# Fitting a helical minibinder to a Brassica GRF-type zinc finger protein

A tyrosine on the target's first helix stands out at this site, offering a ring for packing and a hydroxyl for hydrogen bonding. The target is a zinc finger GRF-type domain-containing protein from Brassica, possibly just one domain of it.

Target sequence: MDPTEERSHSKKQKDYVNMLSYTCDSEYGIPRRCACGGRIIDEVRVKQEYDTQPGKRFFTCANHEIESLTKRLEEAEQLLNLIPSLKNQIETLEAQASGLTRQVDRLTAEVYNLTVQVADLEKLCFE

The starting binder, with 92 residues in two helices: HRYLRVLRQAASAADKFIVSMANIAQLQREIAEYEAEIRRAQREGSGEARRRIARLSRWRASNQRFLRLFSVAAERNAQRIRRLMAELRRLQ

The two are predicted to dock like this:
């Protein structure tokens, strides 16, 4: 077992838990990162990295805030047009995931059968 | 006052929607990578390959669970965006 590979996977899972908590939170959070009205949405979309911290935010004057929030909403509106396509992609991935689950089940059964074969061979050597 | 409050709610839902979609894309890539590694390990057939297949399968299953959860979050936030945008139009 490669400890580095296991450590990397555990970190990814922690990041997914944090991001999932953020996306499911019903609190009205102010976006963070660029306090000057930055493109938090662009950073999350482009990088896909876990650098985005959902808890940071900064309040500015009302005019600056309205402009920033309106721009972010307009960008999100364009992405809503992708929902039918994304729904199809998710269904495809779920079908692929089900196929992998079946494949794992088959391999698990194969490992069991080989384990029995090894036990039979060990019995012969025990004699 | 009311317009700004609704706009803040819509922007929050939009941000959560976009984060959900980014994580879905990453999970899709990782699942594809795990599937490819499983196929290579199946061709090897060694004891080490079997252990690797079991590990990759657990990691794929974990990603599949996250994929389903982020998909639910994305759909919920998309519905919120639609409702809040309609409200913003009424407040104009």
């Amino acid at each position: 077992m490669d400890p580095t590979e296991e450590r990397s996977h555990s970190k990814k899972q922690k990041d997914y838990v944090n991001m999932l908590s953020y996306t499911c939170d019903s609190e009205y959070g102010i976006p963070r990162r660029c306090a000057c009205g930055g493109r938090i949405i662009d950073e999350v979309r482009v990088k896909q990295e876990y650098d985005t911290q959902p808890g940071k935010r900064f309040f500015t004057c009302a005019n600056h805030e309205i402009e920033s929030l309106t721009k972010r909403l307009e960008e999100a509106e364009q992405l809503l047009n992708l929902i039918p396509s994304l729904k199809n992609q998710i269904e495809t991935l779920e079908a692929q995931a089900s196929g992998l689950t079946r494949q794992v089940d088959r391999l698990t059964a194969e490992v069991y059968n080989l384990t029995v074969q090894v036990a039979d061979l060990e019995k012969l050597c025990f004699e | 006052h009311r317009y700004l409050r609704v706009l803040r709610q819509a922007a929050s839902a939009a941000d959560k929607f976009i984060v959900s979609m980014a994580n879905i894309a990453q999970l899709q890539r990782e699942i594809a990578e795990y599937e490819a590694e499983i196929r290579r390990a199946q061709r090897e057939g060694s004891g080490e390959a079997r252990r690797r297949i079991a590990r990759l399968s657990r990691w794929r299953a974990s990603n599949q669970r996250f994929l389903r959860l982020f998909s639910v979050a994305a759909e919920r936030n998309a519905q919120r965006i639609r409702r809040l945008m309609a409200e913003l139009r009424r407040l104009q």

That tyrosine is Y16, and binder residues N23, Q26, L27, E30, F66 and F70 gather around it. Other binder residues meet a long helical stretch of the target, including L69, L73 and L86. All structures and binding changes here are computed predictions, not experimental observations.

## 1. Positions 29 and 59

The first mutant changes the binder by R to D at position 29 and W to R at position 59, and scores level with the start. Position 29 has no steady contact in either form. The tryptophan lies against target E5, E6 and H9; arginine keeps H9 and forms a salt bridge with E5, perhaps trading packing for charge attraction. The start remains the parent sequence.

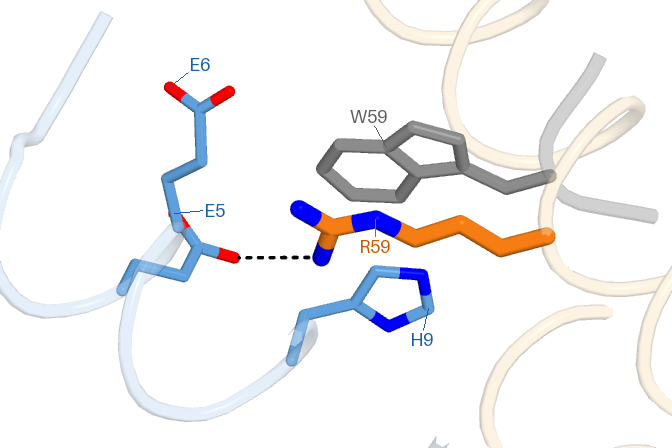
W to R at position 59, with the old side chain gray, the new one orange and target E5, E6 and H9 blue. In every panel, a dashed line is a polar contact in that particular model; some don't hold up in repeat predictions, and the text doesn't count them.

## 2. Positions 19 and 85

With V to F at position 19 and M to L at position 85, the predicted effect is negative. Phenylalanine retains valine's contacts with target M19, Y22 and T23 but loses V44, while leucine meets target L73 and E77 as methionine does. The ring may be too bulky here, though the pairing prevents assigning blame. Both are dropped.

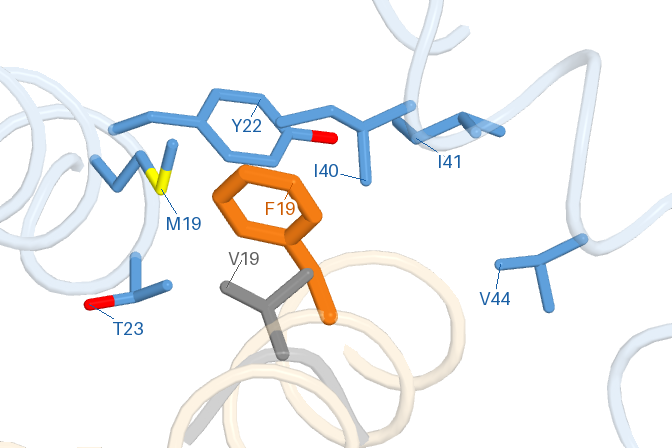
V to F at position 19, beside target M19, Y22, T23 and V44.

## 3. Positions 16 and 81

Combining K to Q at position 16 with I to P at position 81 gives a mutant that is inferior by the score. Lysine hydrogen-bonds to the target backbone at D25 and E27; glutamine uses Y22 and D25 and stops touching T23. Proline gives up isoleucine's contact with target L80 and, lacking an amide hydrogen, may also disturb the second helix. Neither is retained.

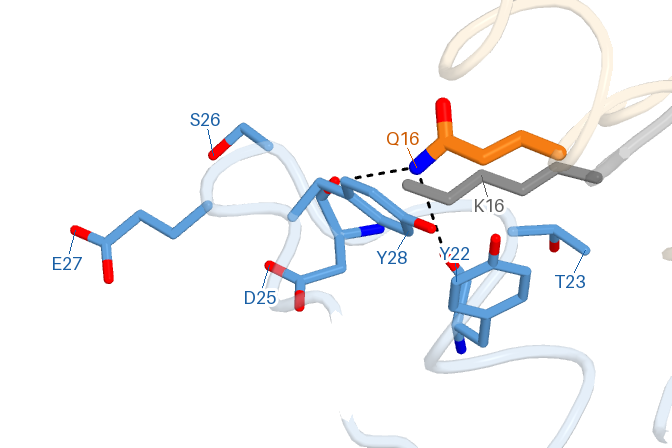
K to Q at position 16, near target Y22, T23, D25 and E27.

## 4. Positions 27 and 35

Substituting L to E at position 27 and E to L at position 35 leaves the prediction about where it is. Glutamate keeps leucine's contact with target Y16 and adds a hydrogen bond, while the new leucine reaches target A97 as well as L100. Losses elsewhere, including binder N23 against target Y16, may offset these gains. The parent sequence stands.

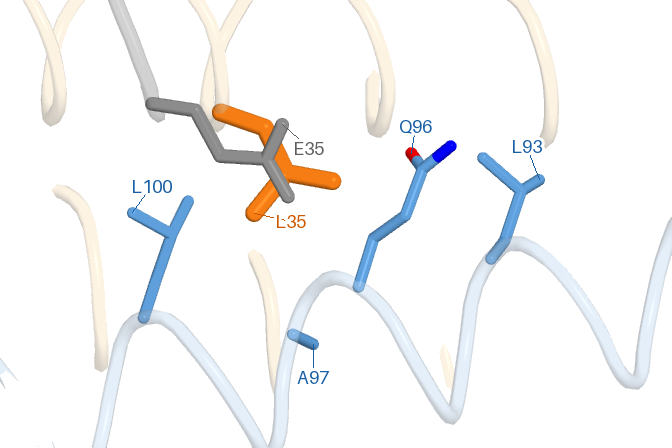
E to L at position 35, facing target A97 and L100.

## 5. Positions 15 and 18

For D to S at position 15 with I to A at position 18, the predicted effect is neutral. Aspartate only grazes target Y22, I41 and R72, whereas serine hydrogen-bonds to Y22. Alanine loses isoleucine's packing against target A76 and merely brushes L79. A polar gain plausibly balances a hydrophobic loss, and neither substitution is kept.

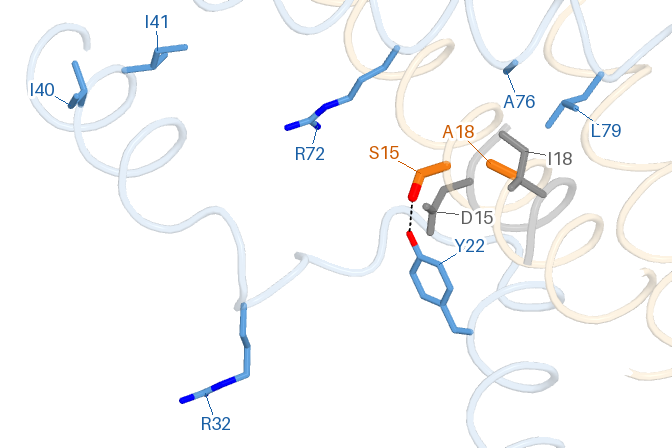
D to S at position 15 and I to A at position 18, with target Y22, R72, A76 and L79.

## 6. Positions 23 and 28

The mutant with N to Y at position 23 and Q to N at position 28 ties with the parent sequence. Tyrosine preserves contact with target Y16 and M19 and adds a hydrogen bond to the target's D15. Asparagine turns a glancing approach to target Q89 into a hydrogen bond. Such bonds compete with water and may be worth little, and some packing disappears elsewhere. Both are set aside.

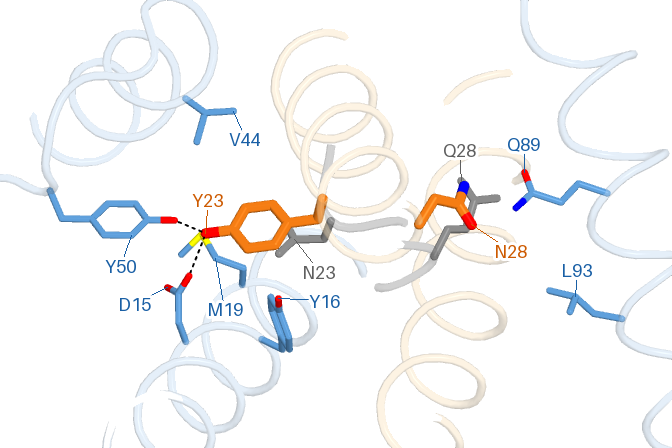
N to Y at position 23 and Q to N at position 28, with target D15, Y16, M19 and Q89.

## 7. Positions 50 and 64

R to K at position 50 and Q to S at position 64 make no appreciable difference to the score. Lysine keeps the charge but loses arginine's contact with target V111, suggesting that this contact matters little. Serine, like glutamine, only skims target A97. The parent sequence is unchanged.

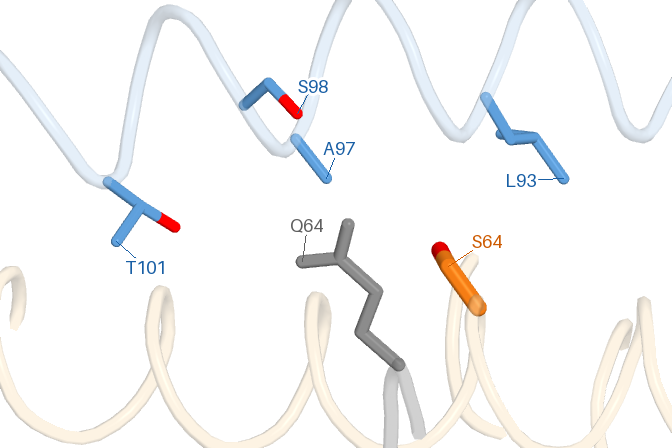
Q to S at position 64, near target L93 and A97.

## 8. Positions 8 and 26

With R to A at position 8 and Q to S at position 26, the mutant comes out even and is not adopted. Alanine forfeits a salt bridge to target E65 and packing against I30 and L69. Serine still hydrogen-bonds to target Y16, without glutamine's packing. The contacts do not explain why these losses cost so little.

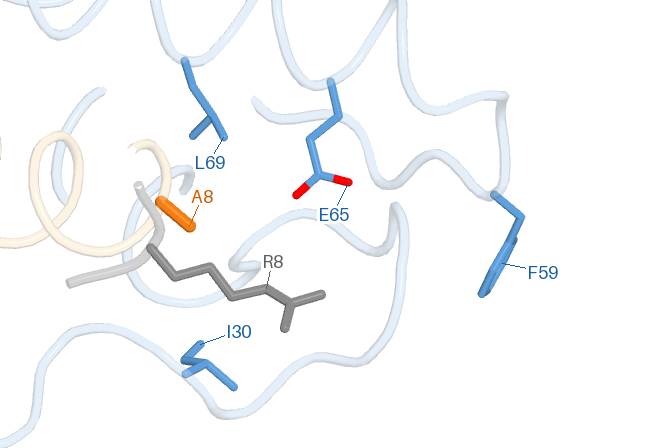
R to A at position 8, beside target I30, E65 and L69.

## 9. Positions 17 and 85

The pair F to L at position 17 and M to V at position 85 comes out ahead in the prediction. Phenylalanine lies against target L79, L80 and I83, whereas leucine settles on A76. Valine keeps methionine's contact with target L73 and releases E77.

Smaller hydrophobic side chains may let the helices seat differently, since binder R60 gains a hydrogen bond to the backbone of target L93 and binder Q64 reaches target E94. Neither substitution can be credited alone, and both enter the parent sequence.

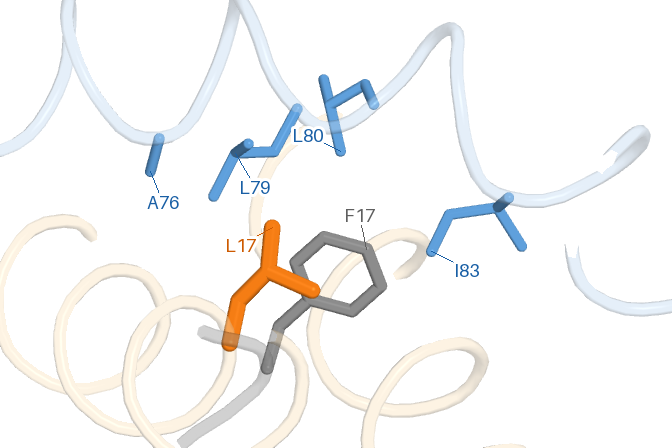
F to L at position 17, among target A76, L79, L80 and I83.

## 10. Positions 20 and 66

S to A at position 20 plus F to L at position 66 scores on a par with the new parent sequence. Alanine rests against target T23, which serine hardly reaches. Phenylalanine spans target Q13, Y16 and V17, but leucine holds only Y16. A new hydrogen bond from binder N63 to target Q13 may help compensate. Neither is carried forward.

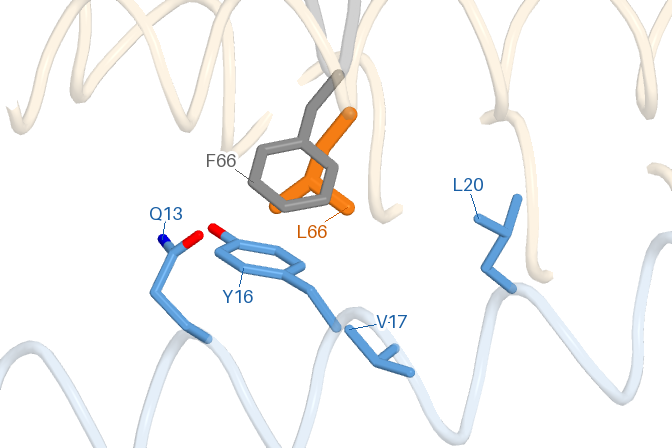
F to L at position 66, opposite target Q13, Y16 and V17.

## 11. Positions 9 and 28

The predicted effect of Q to R at position 9 and Q to M at position 28 is positive. Arginine exchanges a contact with target I30 for a salt bridge to E27 and a hydrogen bond to Y28, both in a loop. Methionine replaces a hydrogen bond to target Q89 with packing across Q89, I90 and L93. Charge pairing and burial of a hydrophobic patch could each contribute, and both substitutions are kept.

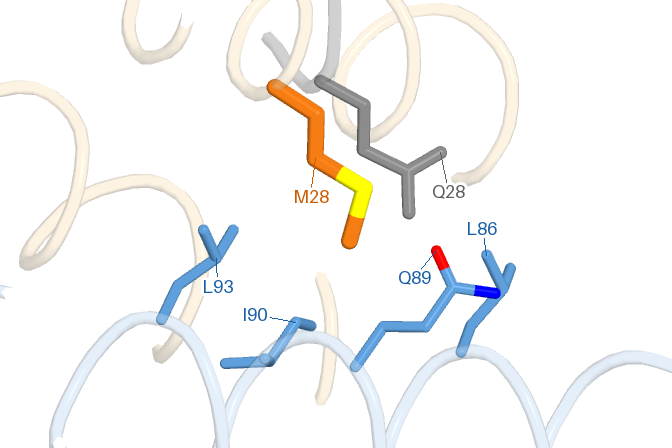
Q to M at position 28, with target L86, Q89, I90 and L93.

## 12. Positions 14 and 61

A to G at position 14, together with A to S at position 61, is superior by the score. Glycine loses alanine's contact with target L73 and just grazes A76, while position 61 has no steady partner before or after. Glycine usually destabilizes a helix, but removing the methyl may allow a closer approach: binder I18 gains target L79, and binder L4 gains target E65. Both join the parent sequence.

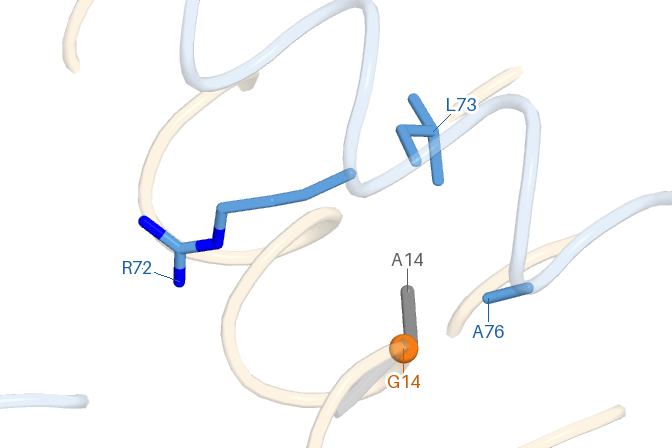
A to G at position 14, facing target R72, L73 and A76.

## 13. Positions 64 and 66

Q to L at position 64 and F to L at position 66 yield a draw. The first leucine keeps target L93 but loses E94 and glutamine's hydrogen bond to the I90 backbone. The second again retains only target Y16. New contacts elsewhere, including binder N63 with target Q13, may fill the gap. Neither is kept.

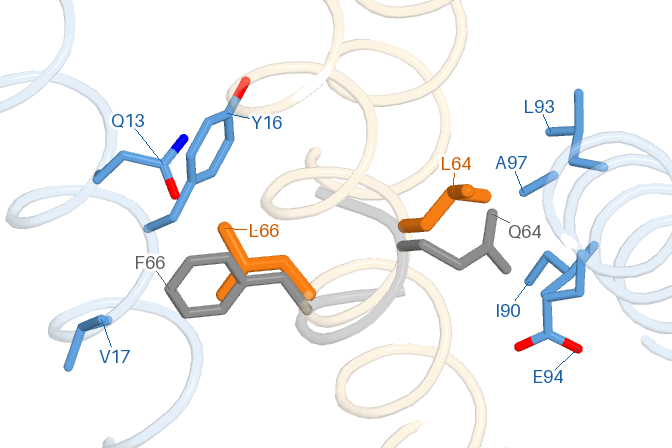
Q to L at position 64 and F to L at position 66, with target Q13, Y16, I90, L93 and E94.

## 14. Positions 5 and 54

After R to H at position 5 and A to P at position 54, the score is essentially unchanged, and the parent sequence stays. Neither position holds a steady target contact in either form. Proline may be tolerated here because, unlike at position 81, it replaces no interface side chain.

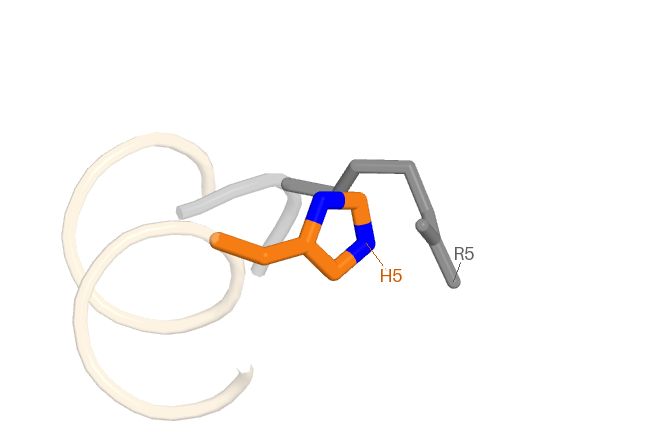
R to H at position 5, with no target residue near enough to draw.

## 15. Positions 24 and 69

The mutant carrying I to E at position 24 and L to S at position 69 comes out behind in the prediction. Isoleucine packs against target L86; glutamate scarcely reaches L86 and I90, and a charge beside these hydrophobic residues is probably costly. Serine still meets target L20, but offers less nonpolar surface than leucine. Either could be responsible, and both are discarded.

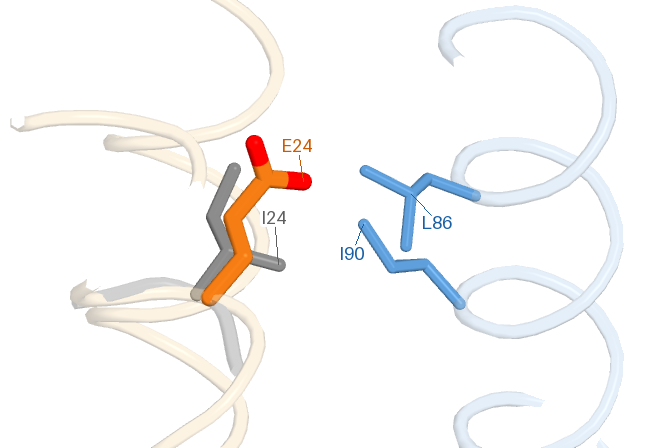
I to E at position 24, beside target L86 and I90.

## 16. Positions 20 and 64

Pairing S to A at position 20 with Q to L at position 64 has a neutral predicted effect. Alanine again firms up the contact with target T23, while leucine keeps target L93 and gives up E94 and the I90 hydrogen bond. That bond appears dispensable, as in mutant 13. Neither substitution is adopted.

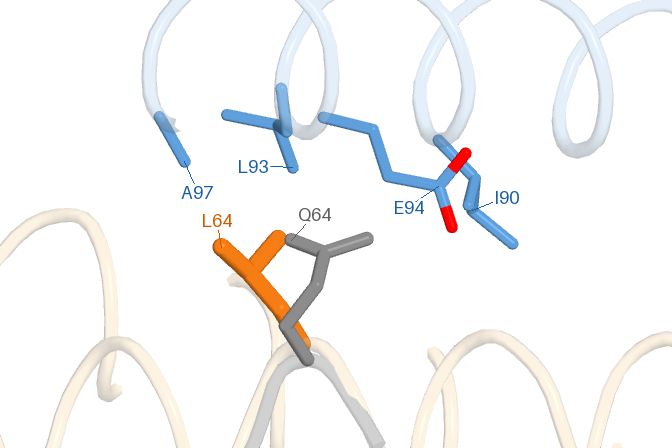
Q to L at position 64, near target I90, L93 and E94.

## 17. Positions 14 and 68

G to A at position 14 with R to Q at position 68 proves inferior by the score. The restored methyl touches target L73 again, and binder I18 loses target L79, reversing changes seen in mutant 12. Glutamine reduces a salt bridge with target E94 to a hydrogen bond. The two mutants together suggest a preference for glycine, though neither isolates it. The parent sequence keeps G14 and R68.

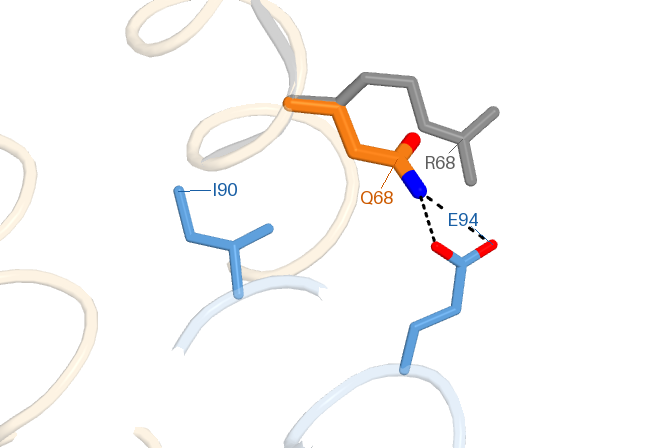
R to Q at position 68, with target I90 and E94.

## 18. Positions 20 and 66

S to A at position 20 and F to L at position 66 return on the current parent sequence and again score level. Alanine gains packing against target T23, while leucine sheds target Q13 and V17. Binder N63 bonds to target Q13 and binder R58 pairs with target E6, possibly making up for the missing ring. Neither is retained.

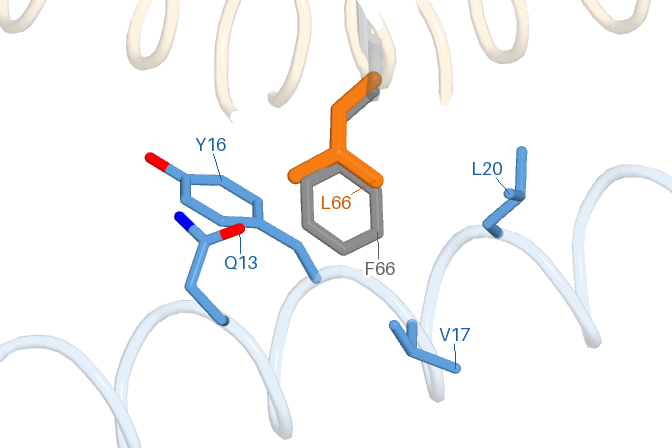
F to L at position 66, alongside target Q13, Y16, V17 and L20.

## The final design

The best design is mutant 12: HRYLRVLRRAASAGDKLIVSMANIAQLMREIAEYEAEIRRAQREGSGEARRRIARLSRWRSSNQRFLRLFSVAAERNAQRIRRLVAELRRLQ

It carries R9, G14, L17, M28, S61 and V85, and comes out far ahead of the start in the prediction, with a confidently modelled interface.

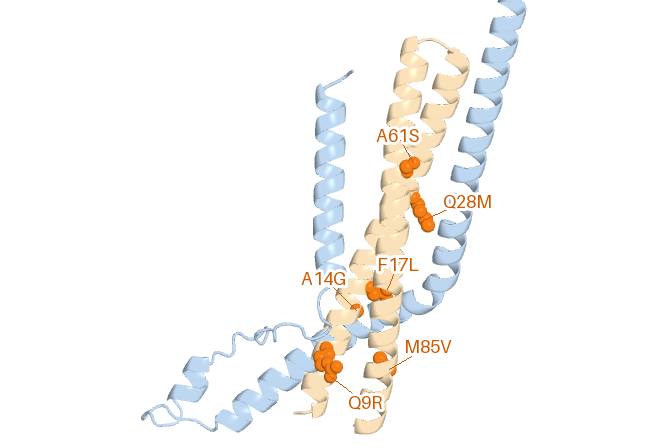
The final complex, with the target pale blue, the binder pale orange and side chains that differ from the start as orange spheres.

## What this target wants

The predictions favor hydrophobic side chains along the target's long helical stretch: binder I18 and M21 at target L79, and binder I24 and M28 across target L86, I90 and L93. Near target L73 and A76 they lean toward less bulk, with G14, L17 and V85 in the binder.

Around target Y16, M19 and L20, the modelled interface rests on binder V19, N23, L27, F66, L69 and F70, with leucine tolerated at 66. Complementary charges border these patches: binder R9 with target E27, binder E30 with target K12, and binder R68 with target E94.

Because substitutions come in pairs, the cautions are provisional. The predictions argue against a large ring at binder position 19, a charge at 24, a small polar residue at 69, proline at 81, and restoring alanine at 14 while removing the charge at 68.